# A Nanobody Against the Strands and Histidine Loops of a Cupin

The surface covered by this nanobody belonged to a bacterial cupin type-2 domain-containing protein. It combined strands bearing aromatic and charged side chains with loops that brought several histidines together. All structures and binding effects described here were computed, and none was measured at the bench.

Target sequence: MTHEQNSSRFAGETTAAMNTAELEKQLHNEGFRHTYVWEDGPDRRYSDHTHPVETGHIILEGEMTLTMGGRSTTYRAGERCDGPAGAVHAACMGSAGCRYLIGEK

Starting nanobody: EVQLVESGGGVVQPGRSLRLSCAASGFTISDYSMHWVRQAPGKGLEWIGNIWFSGRTEYNPSLKSLVTISRDDSTNTLYLQMNSLRAEDTAIYYCARFEPLLEGRGTLTYWGKGTLVTVSS

Folding the sequences together gives this model.
């Protein structure tokens, strides 16, 4: 293990291993009042479902594939996907799992 | 059949350390977020912390300096290390498996029977 501040200064600046507090602040500024970090393990699957409130997701590590309206999109670290309240979707986590920041309105 | 069995409780003196174990069977412990929760006499449940599938841990801020959660995947066992024990740490200590229901949501569904820790002179 190296000192990430010193030895990874340039690597740290290029990674999407974001300051979670700054991302939570971003979501709060957008009206998401409840934010938290979550992890799902490799290949975790959630069949078609809904959320009662609008949700925002910022991917921190790994991958998340959302299927909505028959269309699938895969999101990776640094990317964002939002789910409107009541929208039917399925989710599948990548082979390395997925860590993500969730906000709920 | 999912089972969780806590052990390692007992009577300890204030200021001492204690490690609790939670033997899991019927599932692979590293596939789930595993949690420790305690209940002091006459009190409600108090969340201690969890370990994610990745091995990352989170802790109740009030306990963070006193506890460490770890697991041994080869023995399918969860651990809680507690240091500098105080009388107020007297409680029944439970391990529990988190059940994901939706991305970002779930509940603690499978619990062990608990192990009693008594901190007393």
């Amino acid at each position: 293990m190296t000192h990430e501040q010193n030895s990874s200064r340039f690597a740290g600046e290029t990674t999407a291993a974001m300051n979670t507090a700054e991302l939570e602040k971003q979501l709060h500024n957008e009206g998401f009042r409840h934010t938290y970090v979550w992890e799902d393990g490799p290949d975790r699957r959630y069949s078609d479902h809904t959320h009662p409130v609008e949700t925002g997701h910022i991917i921190l590590e790994g991958e998340m594939t959302l299927t909505m309206g028959g269309r699938s999109t895969t999101y990776r670290a640094g990317e964002r996907c939002d789910g409107p309240a009541g929208a039917v979707h399925a989710a599948c986590m990548g082979s390395a799992g997925c860590r993500y920041l969730i906000g709920e309105k | 059949e999912v089972q969780l069995v806590e052990s390692g409780g007992g009577v300890v003196q204030p200021g001492r350390s204690l490690r609790l174990s939670c033997a899991a069977s019927g599932f692979t412990i590293s596939d789930y977020s595993m949690h420790w929760v305690r209940q002091a006499p006459g009190k409600g449940l108090e969340w201690i912390g969890n370990i994610w599938f990745s091995g990352r841990t989170e802790y109740n801020p009030s306990l963070k300096s006193l506890v460490t959660i770890s697991r041994d995947d080869s023995t399918n066992t969860l651990y809680l290390q507690m240091n500098s024990l105080r009388a107020e740490d007297t409680a029944i200590y439970y391990c529990a498996r988190f059940e994901p229901l939706l991305e970002g949501r779930g509940t603690l569904t499978y619990w062990g029977k608990g192990t009693l820790v008594t901190v007393s002179s």

Residues were numbered sequentially along each chain, without an antibody numbering scheme. The binder's CDR2 loop lay along target residues W38 to P42, while CDR3 reached toward target Y46, H49, H51 and H89. Each mutant was made from, and compared with, the best design so far, called the incumbent.

## The histidine cluster and the neighboring strand

The mutant with E to R at position 103 was predicted to bind far less avidly than the starting design. In CDR3, E103 had hydrogen-bonded to target H49, H51 and H89 while resting against target Y46 and Y100. The mutant could not be placed reliably, but a longer, positive side chain presumably could not replace a carboxylate among these histidines.

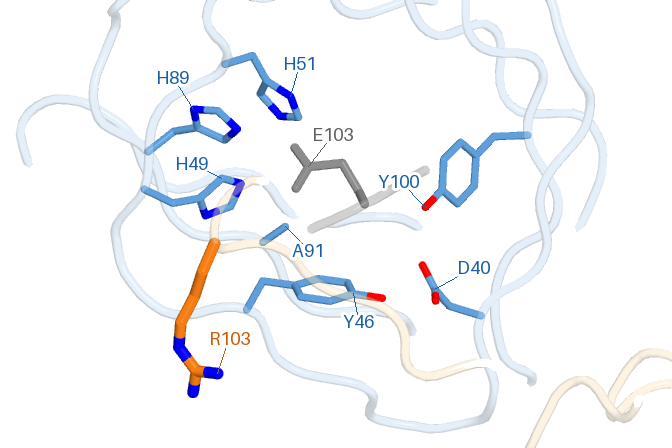
E to R at position 103 is overlaid on the earlier pose, with the old side chain gray, the new one orange, and target residues including H49, H51 and H89 blue. Only one of the repeated predictions is pictured each time, with dashes for its possible hydrogen bonds; a bond that most other predictions lack is treated as absent in the text.

The computed effect of W to Q at position 52 was reduced target engagement. This CDR2 tryptophan had lain against target W38 and E39. Glutamine offered a smaller, more polar surface that probably covered them poorly, although its placement remained uncertain.

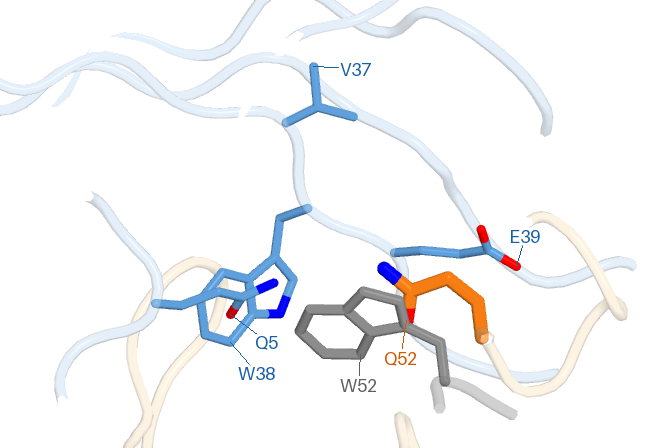
W to Q at position 52 is shown beside target V37, W38 and E39.

Combining P to W at position 100, L to F at position 102 and G to M at position 104 flagged a large predicted affinity loss. Binder P100 had touched target R44 and Y46, L102 had met target H49 and H51, and the G104 backbone had hydrogen-bonded to target Y36 and Y100. No dependable arrangement emerged. The added bulk may have crowded CDR3, but no single substitution could be blamed.

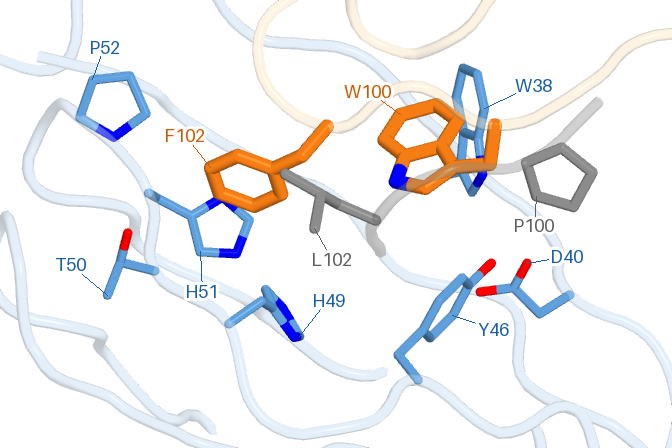
P to W at position 100 and L to F at position 102 are overlaid on the earlier pose near target Y46, H49 and H51.

With R to Y at position 56, modelled binding was severely impaired. Binder R56 had formed salt bridges with target E39 and E61, despite lying against the like-charged target R99. Tyrosine removed that repulsion along with both attractions, and the mutant found no clear position. The salt bridges apparently mattered more.

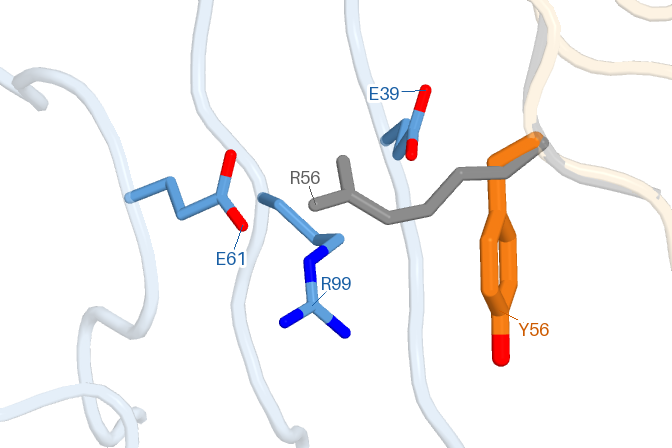
R to Y at position 56 is overlaid on the earlier pose beside target E39, E61 and R99.

A mutant carrying W to H at position 52, E to F at position 103 and G to E at position 106 was expected to bind far less avidly than the incumbent. Binder G106 had made no steady contact, and the new contacts were unresolved. Phenylalanine could not reproduce the hydrogen bonds to the target histidines, and histidine offered target W38 a smaller ring, so either might have contributed.

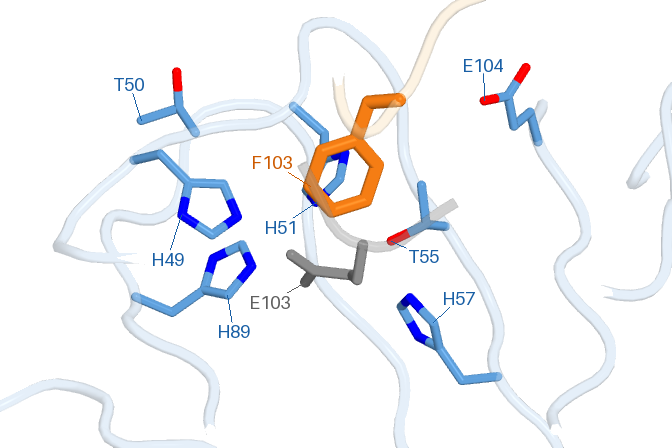
E to F at position 103 is overlaid on the earlier pose among target H49, H51 and H89.

## The acidic patch and the CDR3 contacts

The substitution S to D at position 54 sharply reduced predicted engagement. The serine in CDR2 had hydrogen-bonded to target E39. Although the mutant gave no trustworthy geometry, aspartate plausibly replaced that bond with repulsion between two negative charges.

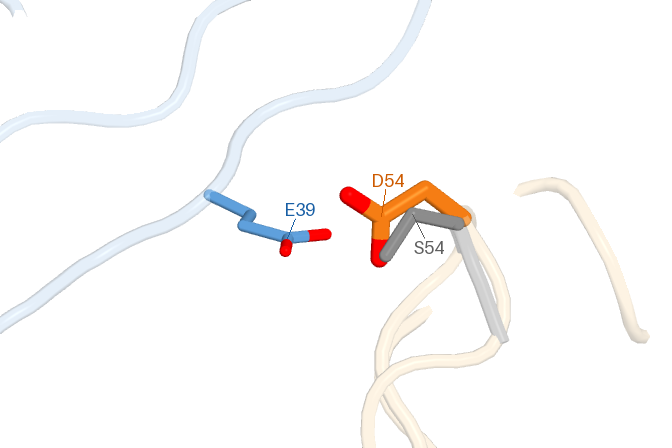
S to D at position 54 is overlaid on the earlier pose next to target E39.

A large affinity loss was forecast for W to L at position 52, R to K at position 56 and G to S at position 104 together. Leucine reduced the surface available to target W38, lysine offered fewer hydrogen-bond donors to target E39 and E61, and serine restricted a backbone that had bonded to target Y36 and Y100. These possible costs could not be separated, and the complex was poorly defined.

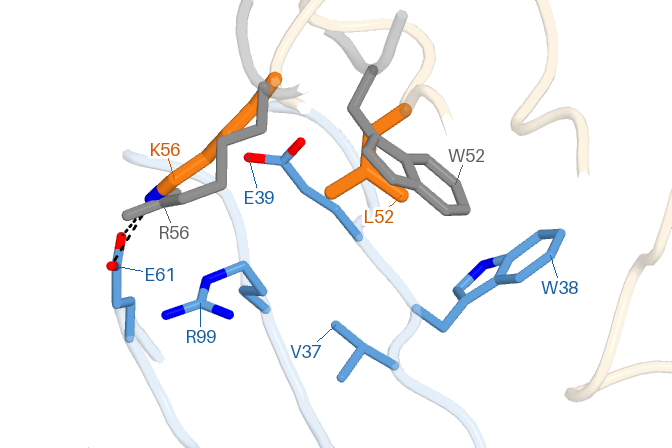
W to L at position 52 and R to K at position 56 are shown with target W38, E39, E61 and R99.

Computed binding was greatly impaired by E to T at position 103. Threonine was polar, but uncharged and probably too short to span target H49, H51 and H89, and no reliable placement resulted. Together with the arginine mutant, this suggested that the site needed glutamate's reach, its charge, or both.

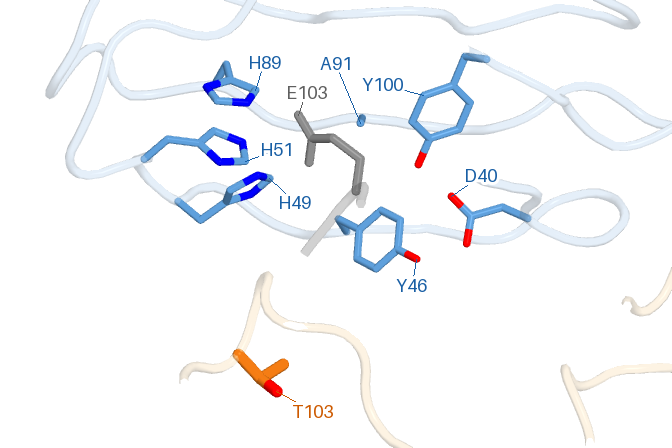
E to T at position 103 is overlaid on the earlier pose near target Y46, H49, H51 and H89.

The mutant with F to N at position 53 was predicted to bind much less avidly than the incumbent. The binder's phenyl ring had covered target E39, D40, G41 and P42, where the strand ran into a loop. Asparagine's contacts could not be established, but a small amide probably supplied too little nonpolar surface.

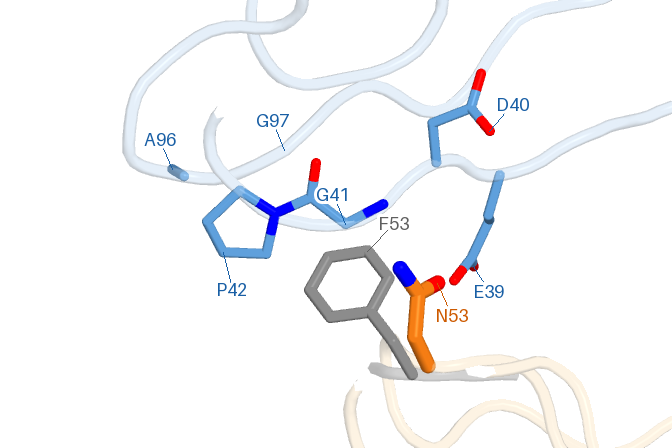
F to N at position 53 is overlaid on the earlier pose along target E39 to P42.

The modelled effect of L to P at position 101 was a steep fall in engagement. Binder L101 had only grazed target Y46, so lost contact explained little, and the mutant had no settled orientation. Proline may instead have distorted the CDR3 backbone that positioned its neighbors.

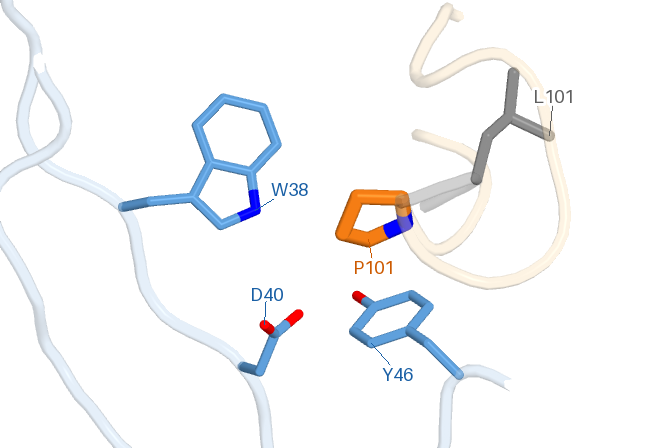
L to P at position 101 is overlaid on the earlier pose near target W38, D40 and Y46.

Together, S to N at position 54, L to F at position 102 and E to W at position 103 signalled a large loss of predicted affinity. The original residues had engaged target E39 and the histidine cluster, whereas their replacements could not be located with confidence. Losing binder E103 was a plausible cause, given the single mutants, but was not isolated here.

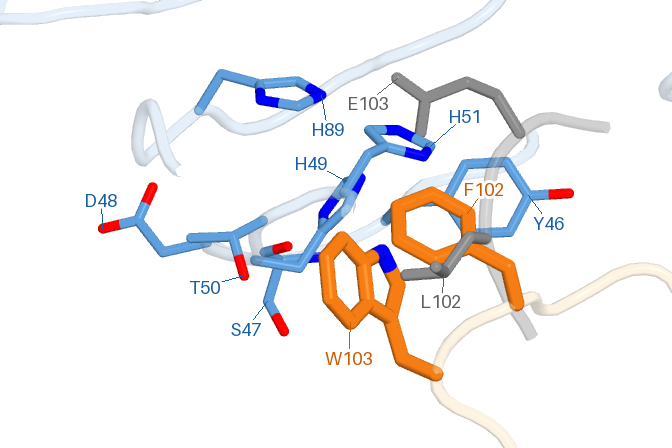
L to F at position 102 and E to W at position 103 are overlaid on the earlier pose by target Y46, H49, H51 and H89.

With P to L at position 100, L to M at position 102 and G to Y at position 104, expected binding was badly impaired. No convincing complex formed in the model. Tyrosine may have disrupted the close backbone approach of binder G104 to target Y36 and Y100, although that glycine was never replaced alone.

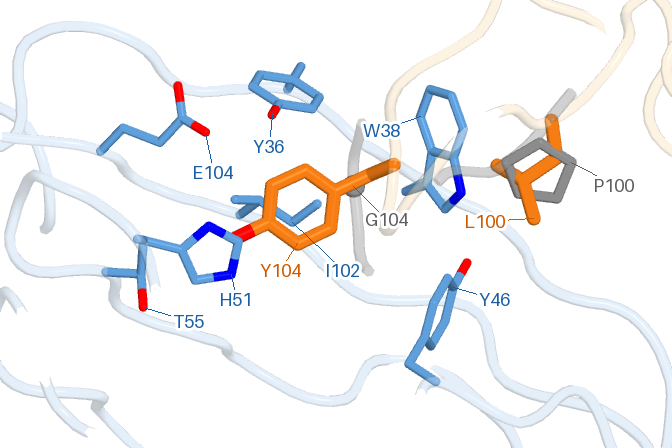
P to L at position 100 and G to Y at position 104 are shown with target Y36, W38, Y46 and H51.

## The aromatic face beneath CDR3

The mutant combining F to Q at position 98, L to Y at position 101 and L to M at position 102 was predicted to bind more avidly, and it became the incumbent. Binder Q98 kept phenylalanine's contact with target W38. Where leucine had scarcely reached the surface, Y101 met target Y36, W38, H51, I102 and E104, hydrogen-bonding to the last. Binder M102 retained target H49 and exchanged H51 for Y46, M64, A91, M93 and Y100.

The nanobody also shifted. Binder D31 and S54 gained backbone hydrogen bonds to target R44 and E39, respectively, and P100 reached target W38, while E103 lost its bonds to target H49 and H51. A hydroxyl-bearing ring and a flexible methionine may have fitted this face better, but the credit belonged to the three substitutions jointly.

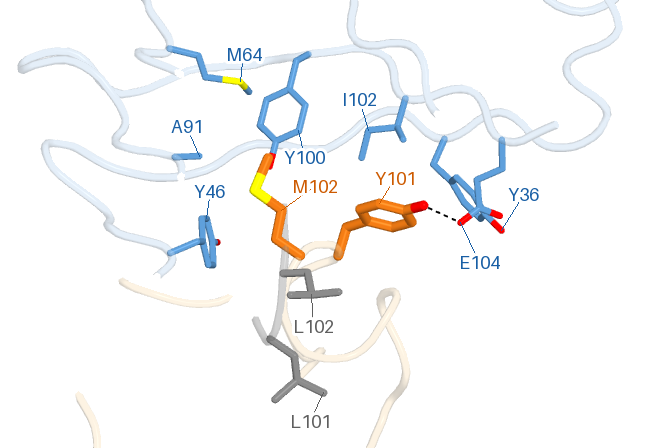
L to Y at position 101 and L to M at position 102 are shown among target Y36, Y46, M64, Y100 and E104.

The substitution P to E at position 100 improved computed engagement and was carried forward. Glutamate kept the contacts with target W38 and Y46 and added a backbone hydrogen bond to target R44, despite approaching the like-charged target D40. As the binder moved again, E103 regained its bonds to target H49 and H51, and M102 met H51. The recently acquired backbone bonds of binder D31 and S54 disappeared, as did the contact of Y101 with target Y36. Releasing proline's constraint may have let CDR3 settle against the histidines.

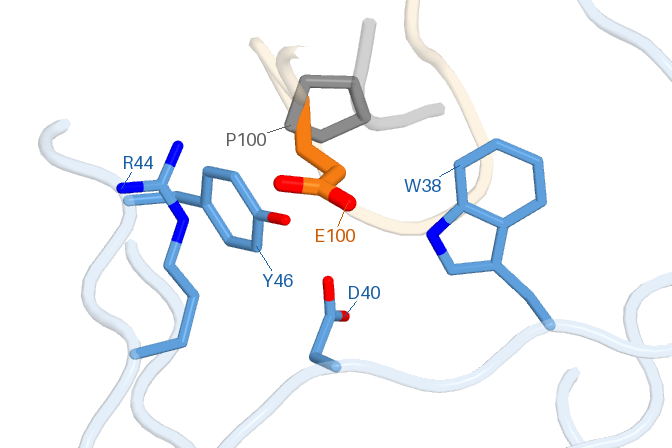
P to E at position 100 is shown with target W38, D40, R44 and Y46.

## The charged margins of the site

For R to K at position 105, the prediction flagged an affinity gain, and this mutant became the incumbent. Both side chains formed a salt bridge with target E104, so the contacts did not explain the preference for lysine.

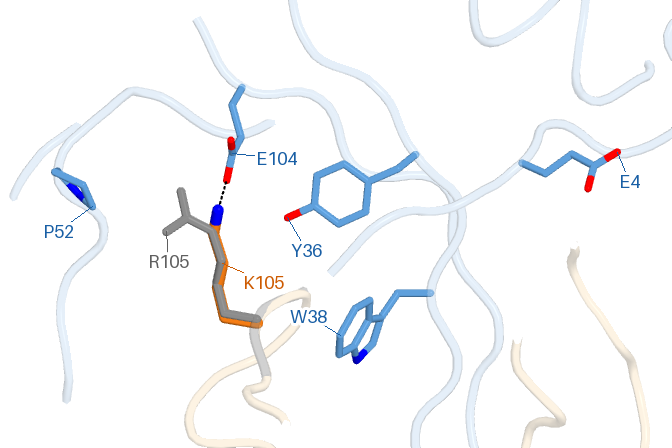
R to K at position 105 is shown near target Y36, W38 and E104.

Under the reversal E to P at position 100, modelled binding was strongly impaired. Proline kept target Y46 but lost W38 and the backbone bond to R44. The binder shifted, recovering the D31 and S54 backbone bonds and the contact of Y101 with target Y36. However, F53 left target D40, M102 left target H51, and E103 lost its bond to target H49. This supported the inference that position 100 influenced how both loops sat.

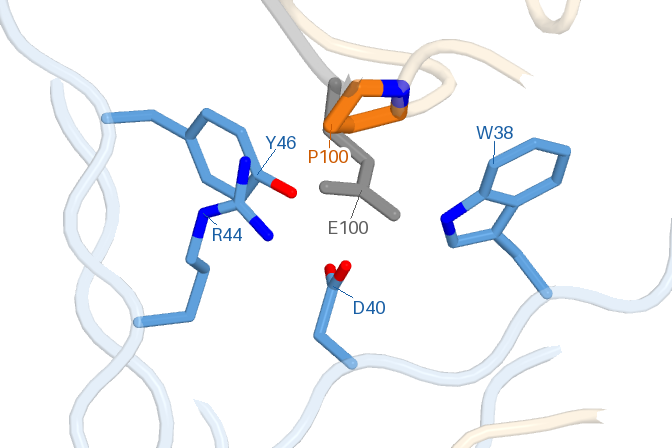
E to P at position 100 is shown with target W38, D40, R44 and Y46.

The mutant with F to M at position 53 was expected to bind about as well as the incumbent, which was retained. Methionine still touched target E39 and D40 but no longer reached G41 or P42. Set beside the asparagine result, this suggested that nonpolar bulk mattered more here than aromaticity.

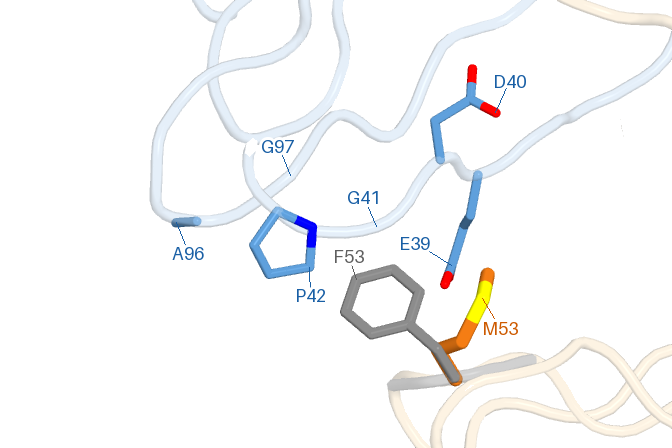
F to M at position 53 is shown along target E39, D40, G41 and P42.

## The interface as a whole

The best design carried F to Q at position 98, P to E at position 100, L to Y at position 101, L to M at position 102 and R to K at position 105. It was predicted to bind far better than the start, with moderate confidence in its interface.

Final nanobody: EVQLVESGGGVVQPGRSLRLSCAASGFTISDYSMHWVRQAPGKGLEWIGNIWFSGRTEYNPSLKSLVTISRDDSTNTLYLQMNSLRAEDTAIYYCARQEEYMEGKGTLTYWGKGTLVTVSS

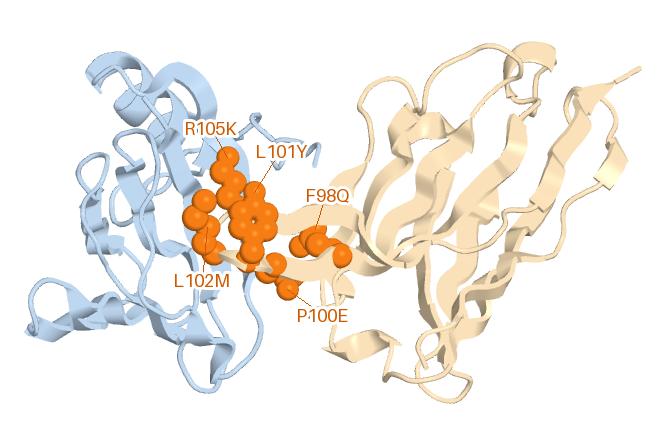
The final complex is shown with the target pale blue, the binder pale orange and side chains differing from the start as orange spheres.

In the binder's CDR2, the predictions favored tryptophan at 52 against target W38, a large nonpolar residue at 53, serine at 54 bonding to target E39, and arginine at 56 bridging target E39 and E61. In CDR3, they favored glutamate at 103 among the histidines, glutamate over proline at 100, and lysine at 105 opposite target E104. Binder Q98, Y101 and M102 were favored only as a group, and the wider contacts first seen for Y101 and M102 were not evident in the final model.

The predictions argued against replacing binder E103, removing the charge at 56, placing an acid at 54, putting polar amides at 52 or 53, or having proline at 100 or 101. On the weaker evidence of combined substitutions, they also favored keeping glycine at 104, whose backbone bonded to target Y36 and Y100.